# Substitutions in a minibinder against a Steinernema SCP domain protein

The surface covered on this target, an SCP domain-containing protein from Steinernema, centers on an exposed β-strand flanked by loops and helices. An 81-residue minibinder lays its first strand along it, while a second strand and helices reach the surroundings. All structures and effects described here are predictions, with no binding measurements behind them.

Target sequence: MGNSKSTPPKETSGDVTPDVNLEQYRLQHLKDSNDCRKKHGAEPLSLDNHLNKFAQEWAENLAKLNVMKHRLNNKYGENIAAGYPLSNVNAVKMWYDEVQKYNYQSATFAAGTGHFTQLVWKDSKRVGVGIAKASSGMYFIVANYDPAGNVMGHFAANVAKP

Starting binder sequence: QGNAPVKISINKYRLTEDDGPDNEGYGVKVPKESKKASPEMIREVISLLEKLDLPQEAEKRRVERMIKELKKALKKAEKRQ

Computed backbone of the complex, before any changes:
Amino acid sequence: MGNSKSTPPKETSGDVTPDVNLEQYRLQHLKDSNDCRKKHGAEPLSLDNHLNKFAQEWAENLAKLNVMKHRLNNKYGENIAAGYPLSNVNAVKMWYDEVQKYNYQSATFAAGTGHFTQLVWKDSKRVGVGIAKASSGMYFIVANYDPAGNVMGHFAANVAKP
Amino acid sequence: QGNAPVKISINKYRLTEDDGPDNEGYGVKVPKESKKASPEMIREVISLLEKLDLPQEAEKRRVERMIKELKKALKKAEKRQ
């Protein structure tokens, strides 16, 4: 049973955002995500080549259309961020900052907590990350998770206290 | 003020364990600092919010309130330019 955490060899072809090294961005996003997950007793995610391509395709589509929209017919979990400038768009930090609003006793979805709960969702095992820049200068970041998190009724088992 | 970053984020949640579009909802977040961005950036965030296609009525109403607040912030930012 292979437990490789390494980035697949083909992830470096064809930069879509010339000022972003995609491989380095994905590895940093993964590290930041796993630092957050460790705080909550969740096993580390691993990058998945299929999910990386899946997320990148959607990030490029969002940037081309300049819209925020969840991908249709998508069985994976999904967090999407957009913003400007890129140095201030730390997607993982923005998502994790929602930890302050989560109510562990009710243990359910609440407005302003769903990015955090997906990020630390125990049952999610793999993640893919895409990033693209719109003509407006806005950056779009997409993360897809498999298995999907944020399933009603399953928050208590999947979102632990730090 | 006027040089704050803009950020917007959406996340997906499921109403049940079943797959399918009828069992999904979207969470939407716009950090407070976006209200202090330039008029151009506030307009960009309003545009992104207005284009959201939200499956759940409660989230539609939350986003409508966000848009109202951002439009107020936009008017303030335009008067200071």

The binder's first strand pairs through backbone hydrogen bonds with target E78, I80, A82 and Y84. Each design is made from the current lead, initially the starting binder, and compared with it. Substitutions are always in the binder; residues mentioned with numbers of 65 and above belong to the target.

## I10V

Binder I10, in the first strand, packs against target M68, K69, H70 and I80. With valine here, the design underperforms in silico. The backbone hydrogen bonds to I80 and H115 survive, but the K69 contact goes, suggesting that the shorter side chain underfills this site.

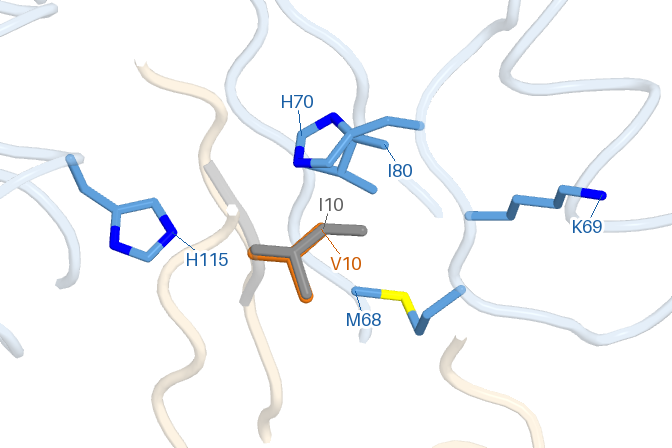
I10V beside target M68, K69, H70, I80 and H115, with the old side chain gray, the new one orange and target residues blue. Only one of the repeated predictions is pictured each time, with dashes for its possible hydrogen bonds; a bond that most other predictions lack is treated as absent in the text.

## I10P and K12P

Both positions hydrogen-bond through their backbones: I10 to target I80 and H115, and K12 to H70, E78 and N150. The double substitution underperforms badly in silico, and no reliable binding mode emerges. Proline lacks an amide hydrogen and restricts the backbone, so either change could disrupt strand pairing.

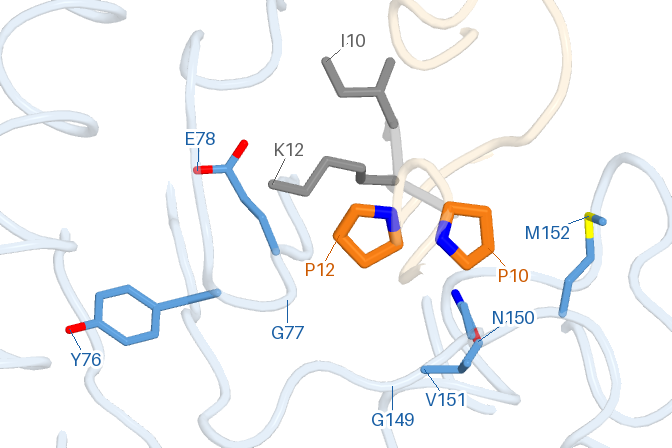
K12P and I10P, with target Y76, G77, E78, N150 and V151.

## I10V and P31E

The shortening of I10, beside target M68 and H70, is now paired with a change at P31, a loop residue resting on M94. This design falls far below the current lead in silico, and its placement is uncertain. Since I10V alone costs less, P31E probably adds harm, perhaps by putting charge against methionine or loosening the loop.

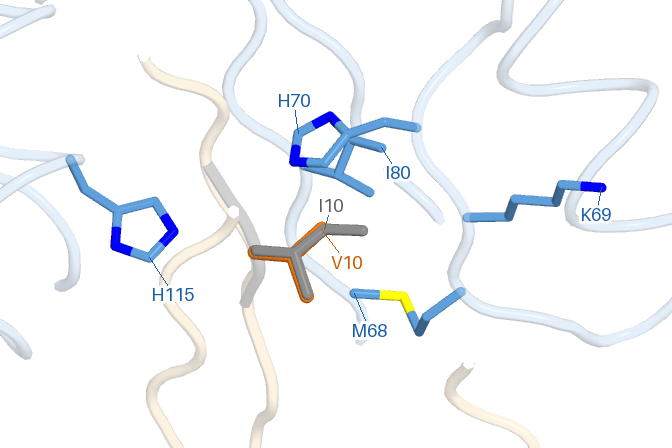
I10V with target M68, K69, H70, I80 and H115.

## S9V and Y13L

In the first strand, S9 hydrogen-bonds to target I80, W95 and H115, while Y13 lies against F109 and N150. In silico, the pair underperforms by a wide margin. The complex cannot be modelled with confidence; losing either the hydroxyl of S9 or the ring of Y13 could be responsible.

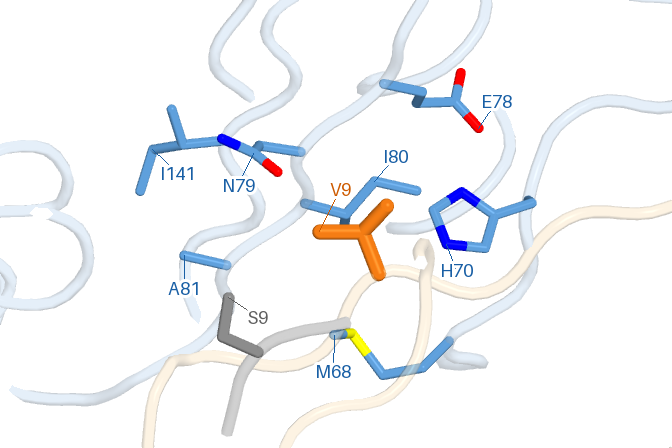
S9V, laid onto the earlier design's pose, near target N79, I80 and A81.

## K29N and L52M

K29, in the second strand, forms a salt bridge with target E98 and contacts M94, while loop residue L52 touches M68. The design outperforms the starting binder in silico and becomes the current lead, with both substitutions carried forward.

N29 only grazes E98 and H115, and M52 keeps the M68 contact. Elsewhere, binder Y13 gains M152, and K12 trades its backbone bond with E78 for packing against G77 and E78. The salt bridge appears dispensable, but neither substitution can be credited alone.

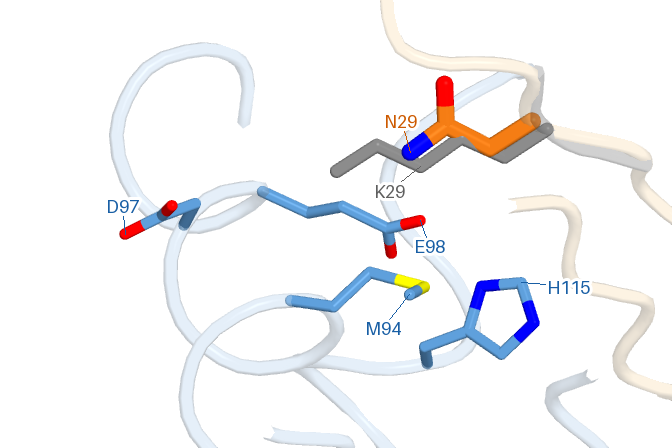
K29N with target M94, D97, E98 and H115.

## L15Y

L15 sits in the loop after the first strand, just brushing target M152. Tyrosine leaves performance in silico essentially unchanged, and the current lead stays. The ring makes equally little contact, so its extra bulk seems to go unused.

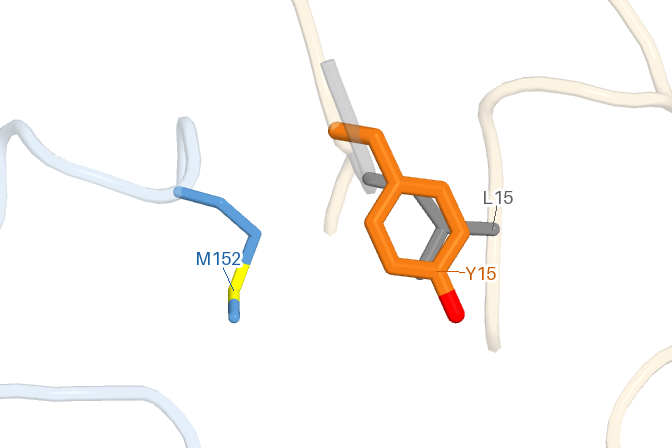
L15Y beside target M152.

## Y13F and M41E

Y13 now contacts target F109, N150 and M152, and M41, in the second helix, leans on Y84. Together the substitutions underperform severely in silico, leaving no dependable model of the complex. Removing the tyrosine hydroxyl may matter, as may replacing a nonpolar contact with a charge.

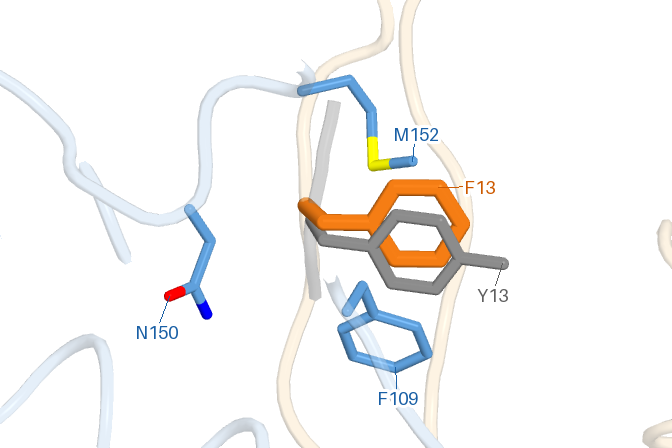
Y13F with target F109, N150 and M152.

## E24I

E24, in the second strand, lies at the very edge of contact with target N74. The design performs about as well as the current lead in silico and is not kept. I24 has no consistent partner, as expected for a peripheral position. Binder K12 loses its packing with G77 and E78, and Y13 with M152, at no apparent cost.

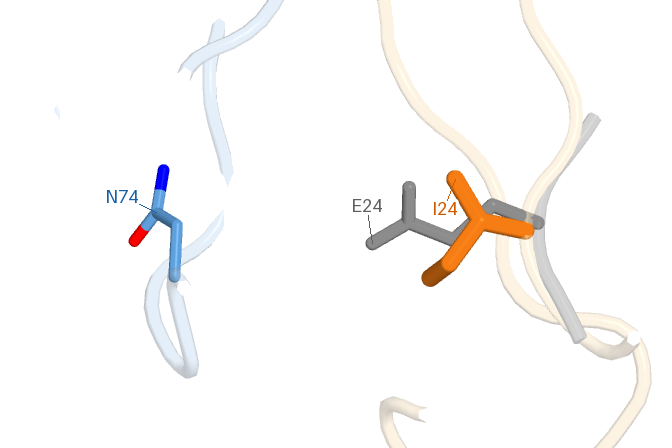
E24I near target N74.

## K12H and L48W

The side chain of K12 hydrogen-bonds to the backbone of target N74 and Y76. L48, in the second helix, covers N66, V67, M68 and F140. The combination underperforms in silico.

W48 adds hydrogen bonds to N66 and reaches A82 and M138, but H12 loses the bonds to N74 and Y76, and binder M52 leaves M68. Histidine may be too short to replace lysine, or tryptophan may crowd its neighbors.

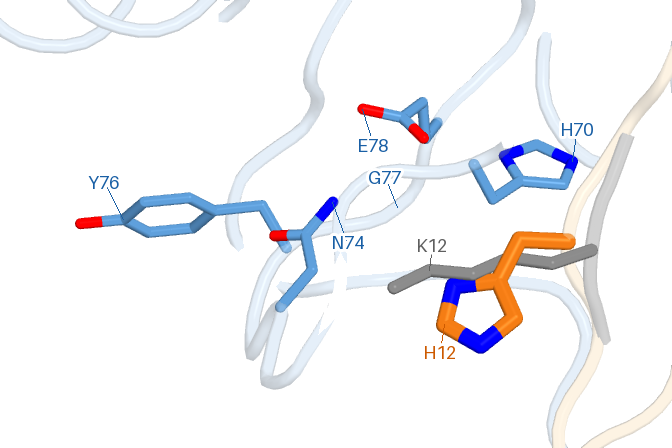
K12H with target H70, N74, Y76, G77 and E78.

## K7E and E24D

K7, in the first strand, hydrogen-bonds to the backbone of target N88 and touches M94, while E24 skims N74. The result is a design that heavily underperforms in silico and has no well-defined position on the target. Because position 24 tolerated isoleucine, K7E is the likelier cause: glutamate cannot donate a hydrogen bond to a backbone carbonyl.

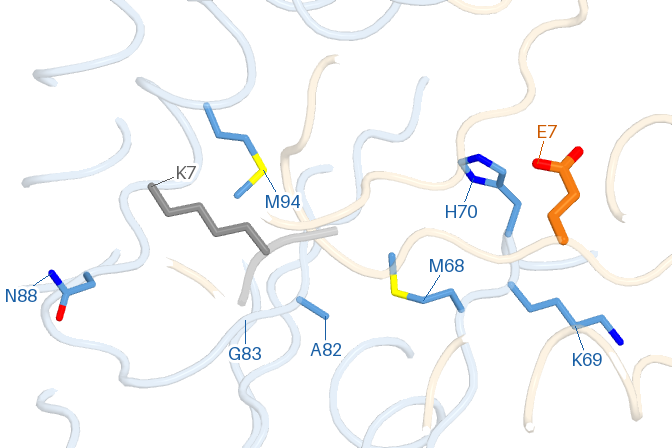
K7E, laid onto the earlier design's pose, with target A82, G83, N88 and M94.

## K12A and K51L

K12 reaches past target H70 to N74 and Y76, whereas K51, in the second helix, has only glancing contact with L65, N66 and V67. This pair strongly underperforms in silico. L51 settles against V67, but A12 retains only its contacts with H70. Alongside K12H, this suggests that lysine's long reach and amino group matter, although neither change is tested alone.

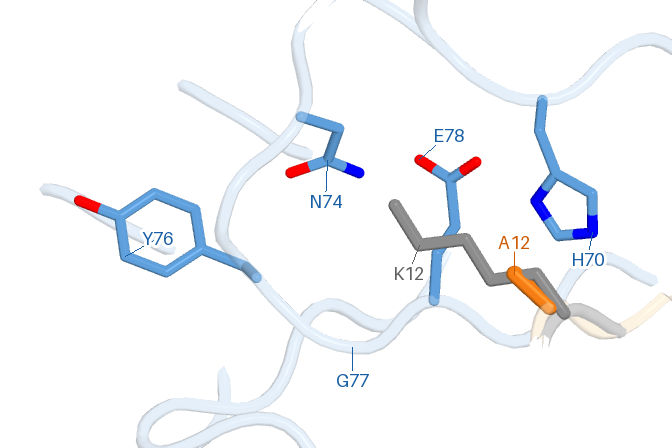
K12A with target H70, N74, Y76, G77 and E78.

## L15I

Loop residue L15, with its faint contact to target M152, is exchanged for its isomer. The design markedly underperforms in silico. I15 actually packs against M152, and the packing that K12 loses with G77 and E78 also vanished harmlessly with E24I, so contacts do not explain the result. Branching next to the backbone, absent in leucine and tyrosine, may strain the loop.

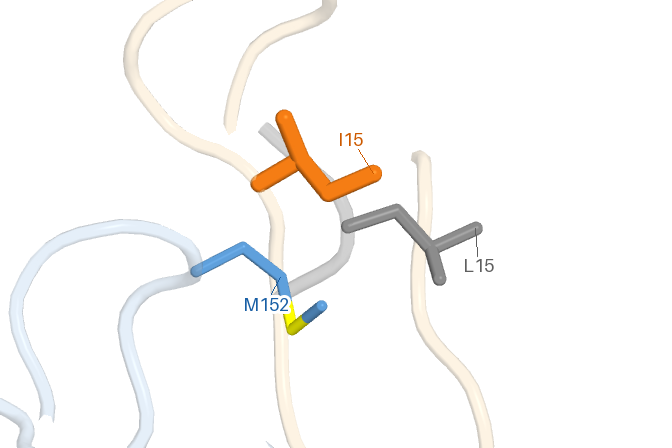
L15I beside target M152.

## S9M

In the current lead, S9 touches target A81 and hydrogen-bonds to H115. Methionine outperforms serine in silico, and this design becomes the current lead.

M9 gives up the hydrogen bond but packs against A81, M94, W95 and H115, while binder K12 regains its backbone bond with E78. A long, flexible, nonpolar side chain probably fills a pocket that serine leaves partly empty. The valine tried earlier, together with Y13L, lacks that reach.

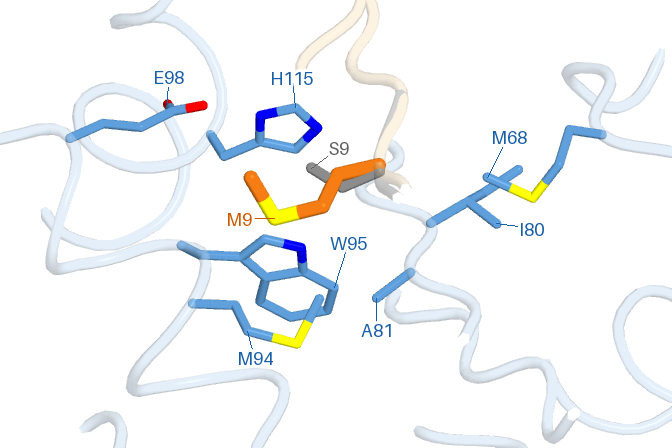
S9M with target A81, M94, W95, E98 and H115.

## P5K and I8Y

Loop residue P5 rests on target N88. I8, in the first strand, packs against M68 and A82 and pairs with the A82 backbone. In silico the design underperforms drastically, and no trustworthy arrangement is found. Tyrosine may be too large for the site, or losing proline may loosen the start of the strand.

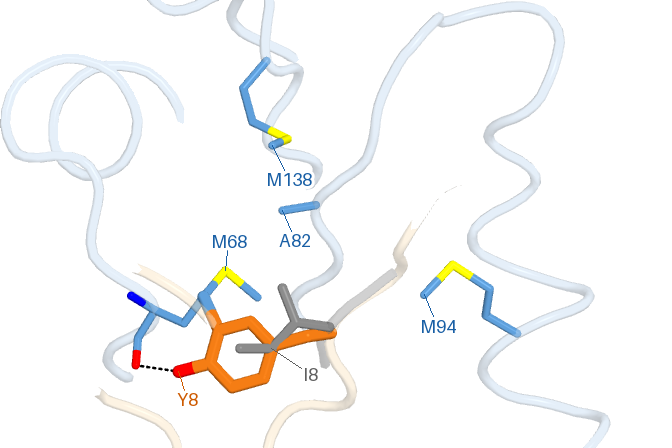
I8Y with target M68, A82, M94 and M138.

## I8L and E17D

Here I8, against target M68 and A82, changes along with loop residue E17, which touches V151 and hydrogen-bonds to H154. The current lead outperforms this design in silico. L8 keeps the backbone bond but loses its packing on A82, and the shorter D17 hardly reaches V151 or H154. Either loss could contribute.

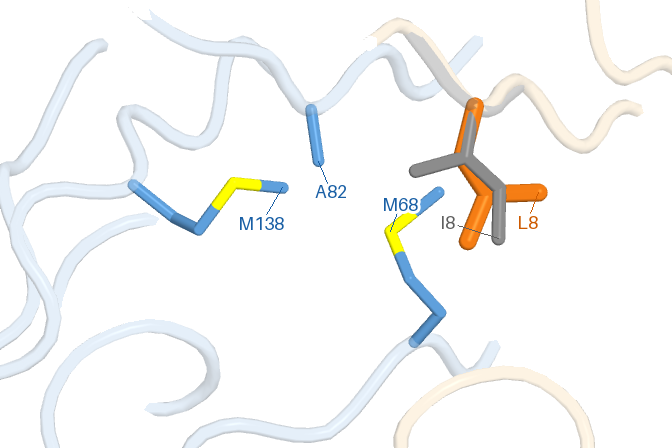
I8L, made together with E17D, beside target M68, A82 and M138.

## I8L

The same substitution at I8, beside target M68 and A82, is now made by itself. It underperforms sharply in silico. Packing on A82 is lost again, and binder K51 slips off V67. Isoleucine's branched shape likely suits both the strand and this site better. Why the penalty is smaller with E17D is unclear from the contacts.

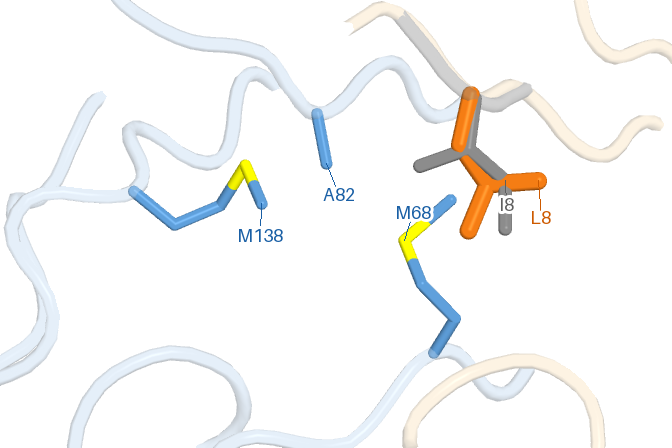
I8L alone, with target M68, A82 and M138.

## N11V and E44I

N11, in the first strand, packs against target G114 and H115 and makes backbone hydrogen bonds to H70 and H115. E44, in the second helix, hydrogen-bonds to N66 and touches S136. With both substitutions, the design outperforms the current lead in silico and replaces it.

V11 preserves the contacts of N11, while I44 exchanges those of E44 for packing on M138. Valine may stabilize the strand and isoleucine may suit the nonpolar methionine, but their contributions cannot be separated.

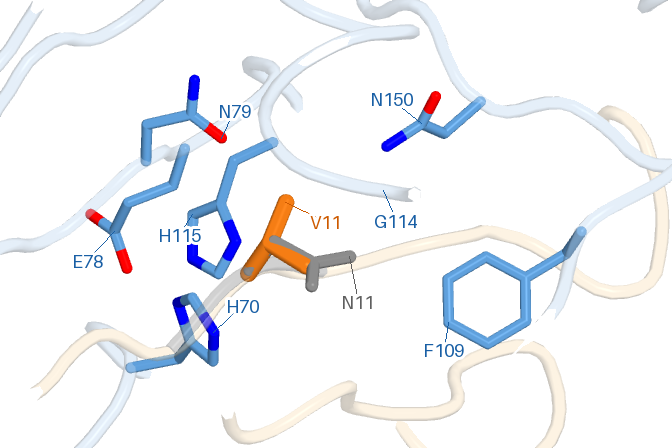
N11V with target H70, E78, F109, G114, H115 and N150.

## The resulting design

The best design overall carries S9M, N11V, K29N, E44I and L52M. It far outperforms the starting binder in silico, and its interface is confidently predicted.

Final binder sequence: QGNAPVKIMIVKYRLTEDDGPDNEGYGVNVPKESKKASPEMIRIVISLLEKMDLPQEAEKRRVERMIKELKKALKKAEKRQ

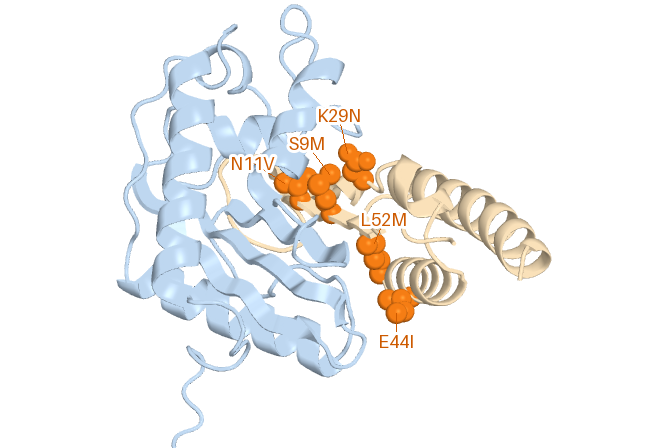
The whole final complex, with the target pale blue, the binder pale orange and side chains that differ from the start as orange spheres.

## What this target wants from a binder

The predictions favor an unbroken binder strand from V6 to R14, paired with target E78, I80, A82 and Y84 and continuing to N150 and M152. The clearest side-chain preferences are isoleucine at 8, against target M68 and A82; methionine at 9, against M94 and W95; and isoleucine at 10, between M68, H70 and I80.

Evidence from paired substitutions is less direct. It favors keeping K12 for the target backbone at N74 and Y76, along with K7 near M94 and Y13 against F109. It also supports valine at 11, asparagine at 29, and nonpolar M41, I44, L48 and M52 over the target's Y84, M138 and M68.

The predictions argue against prolines within the strand, leucine at 8, valine at 10 and isoleucine at 15, and more tentatively against glutamate at 7, 31 or 41. Close shape matching appears to matter more for predicted binding than simply adding contacts.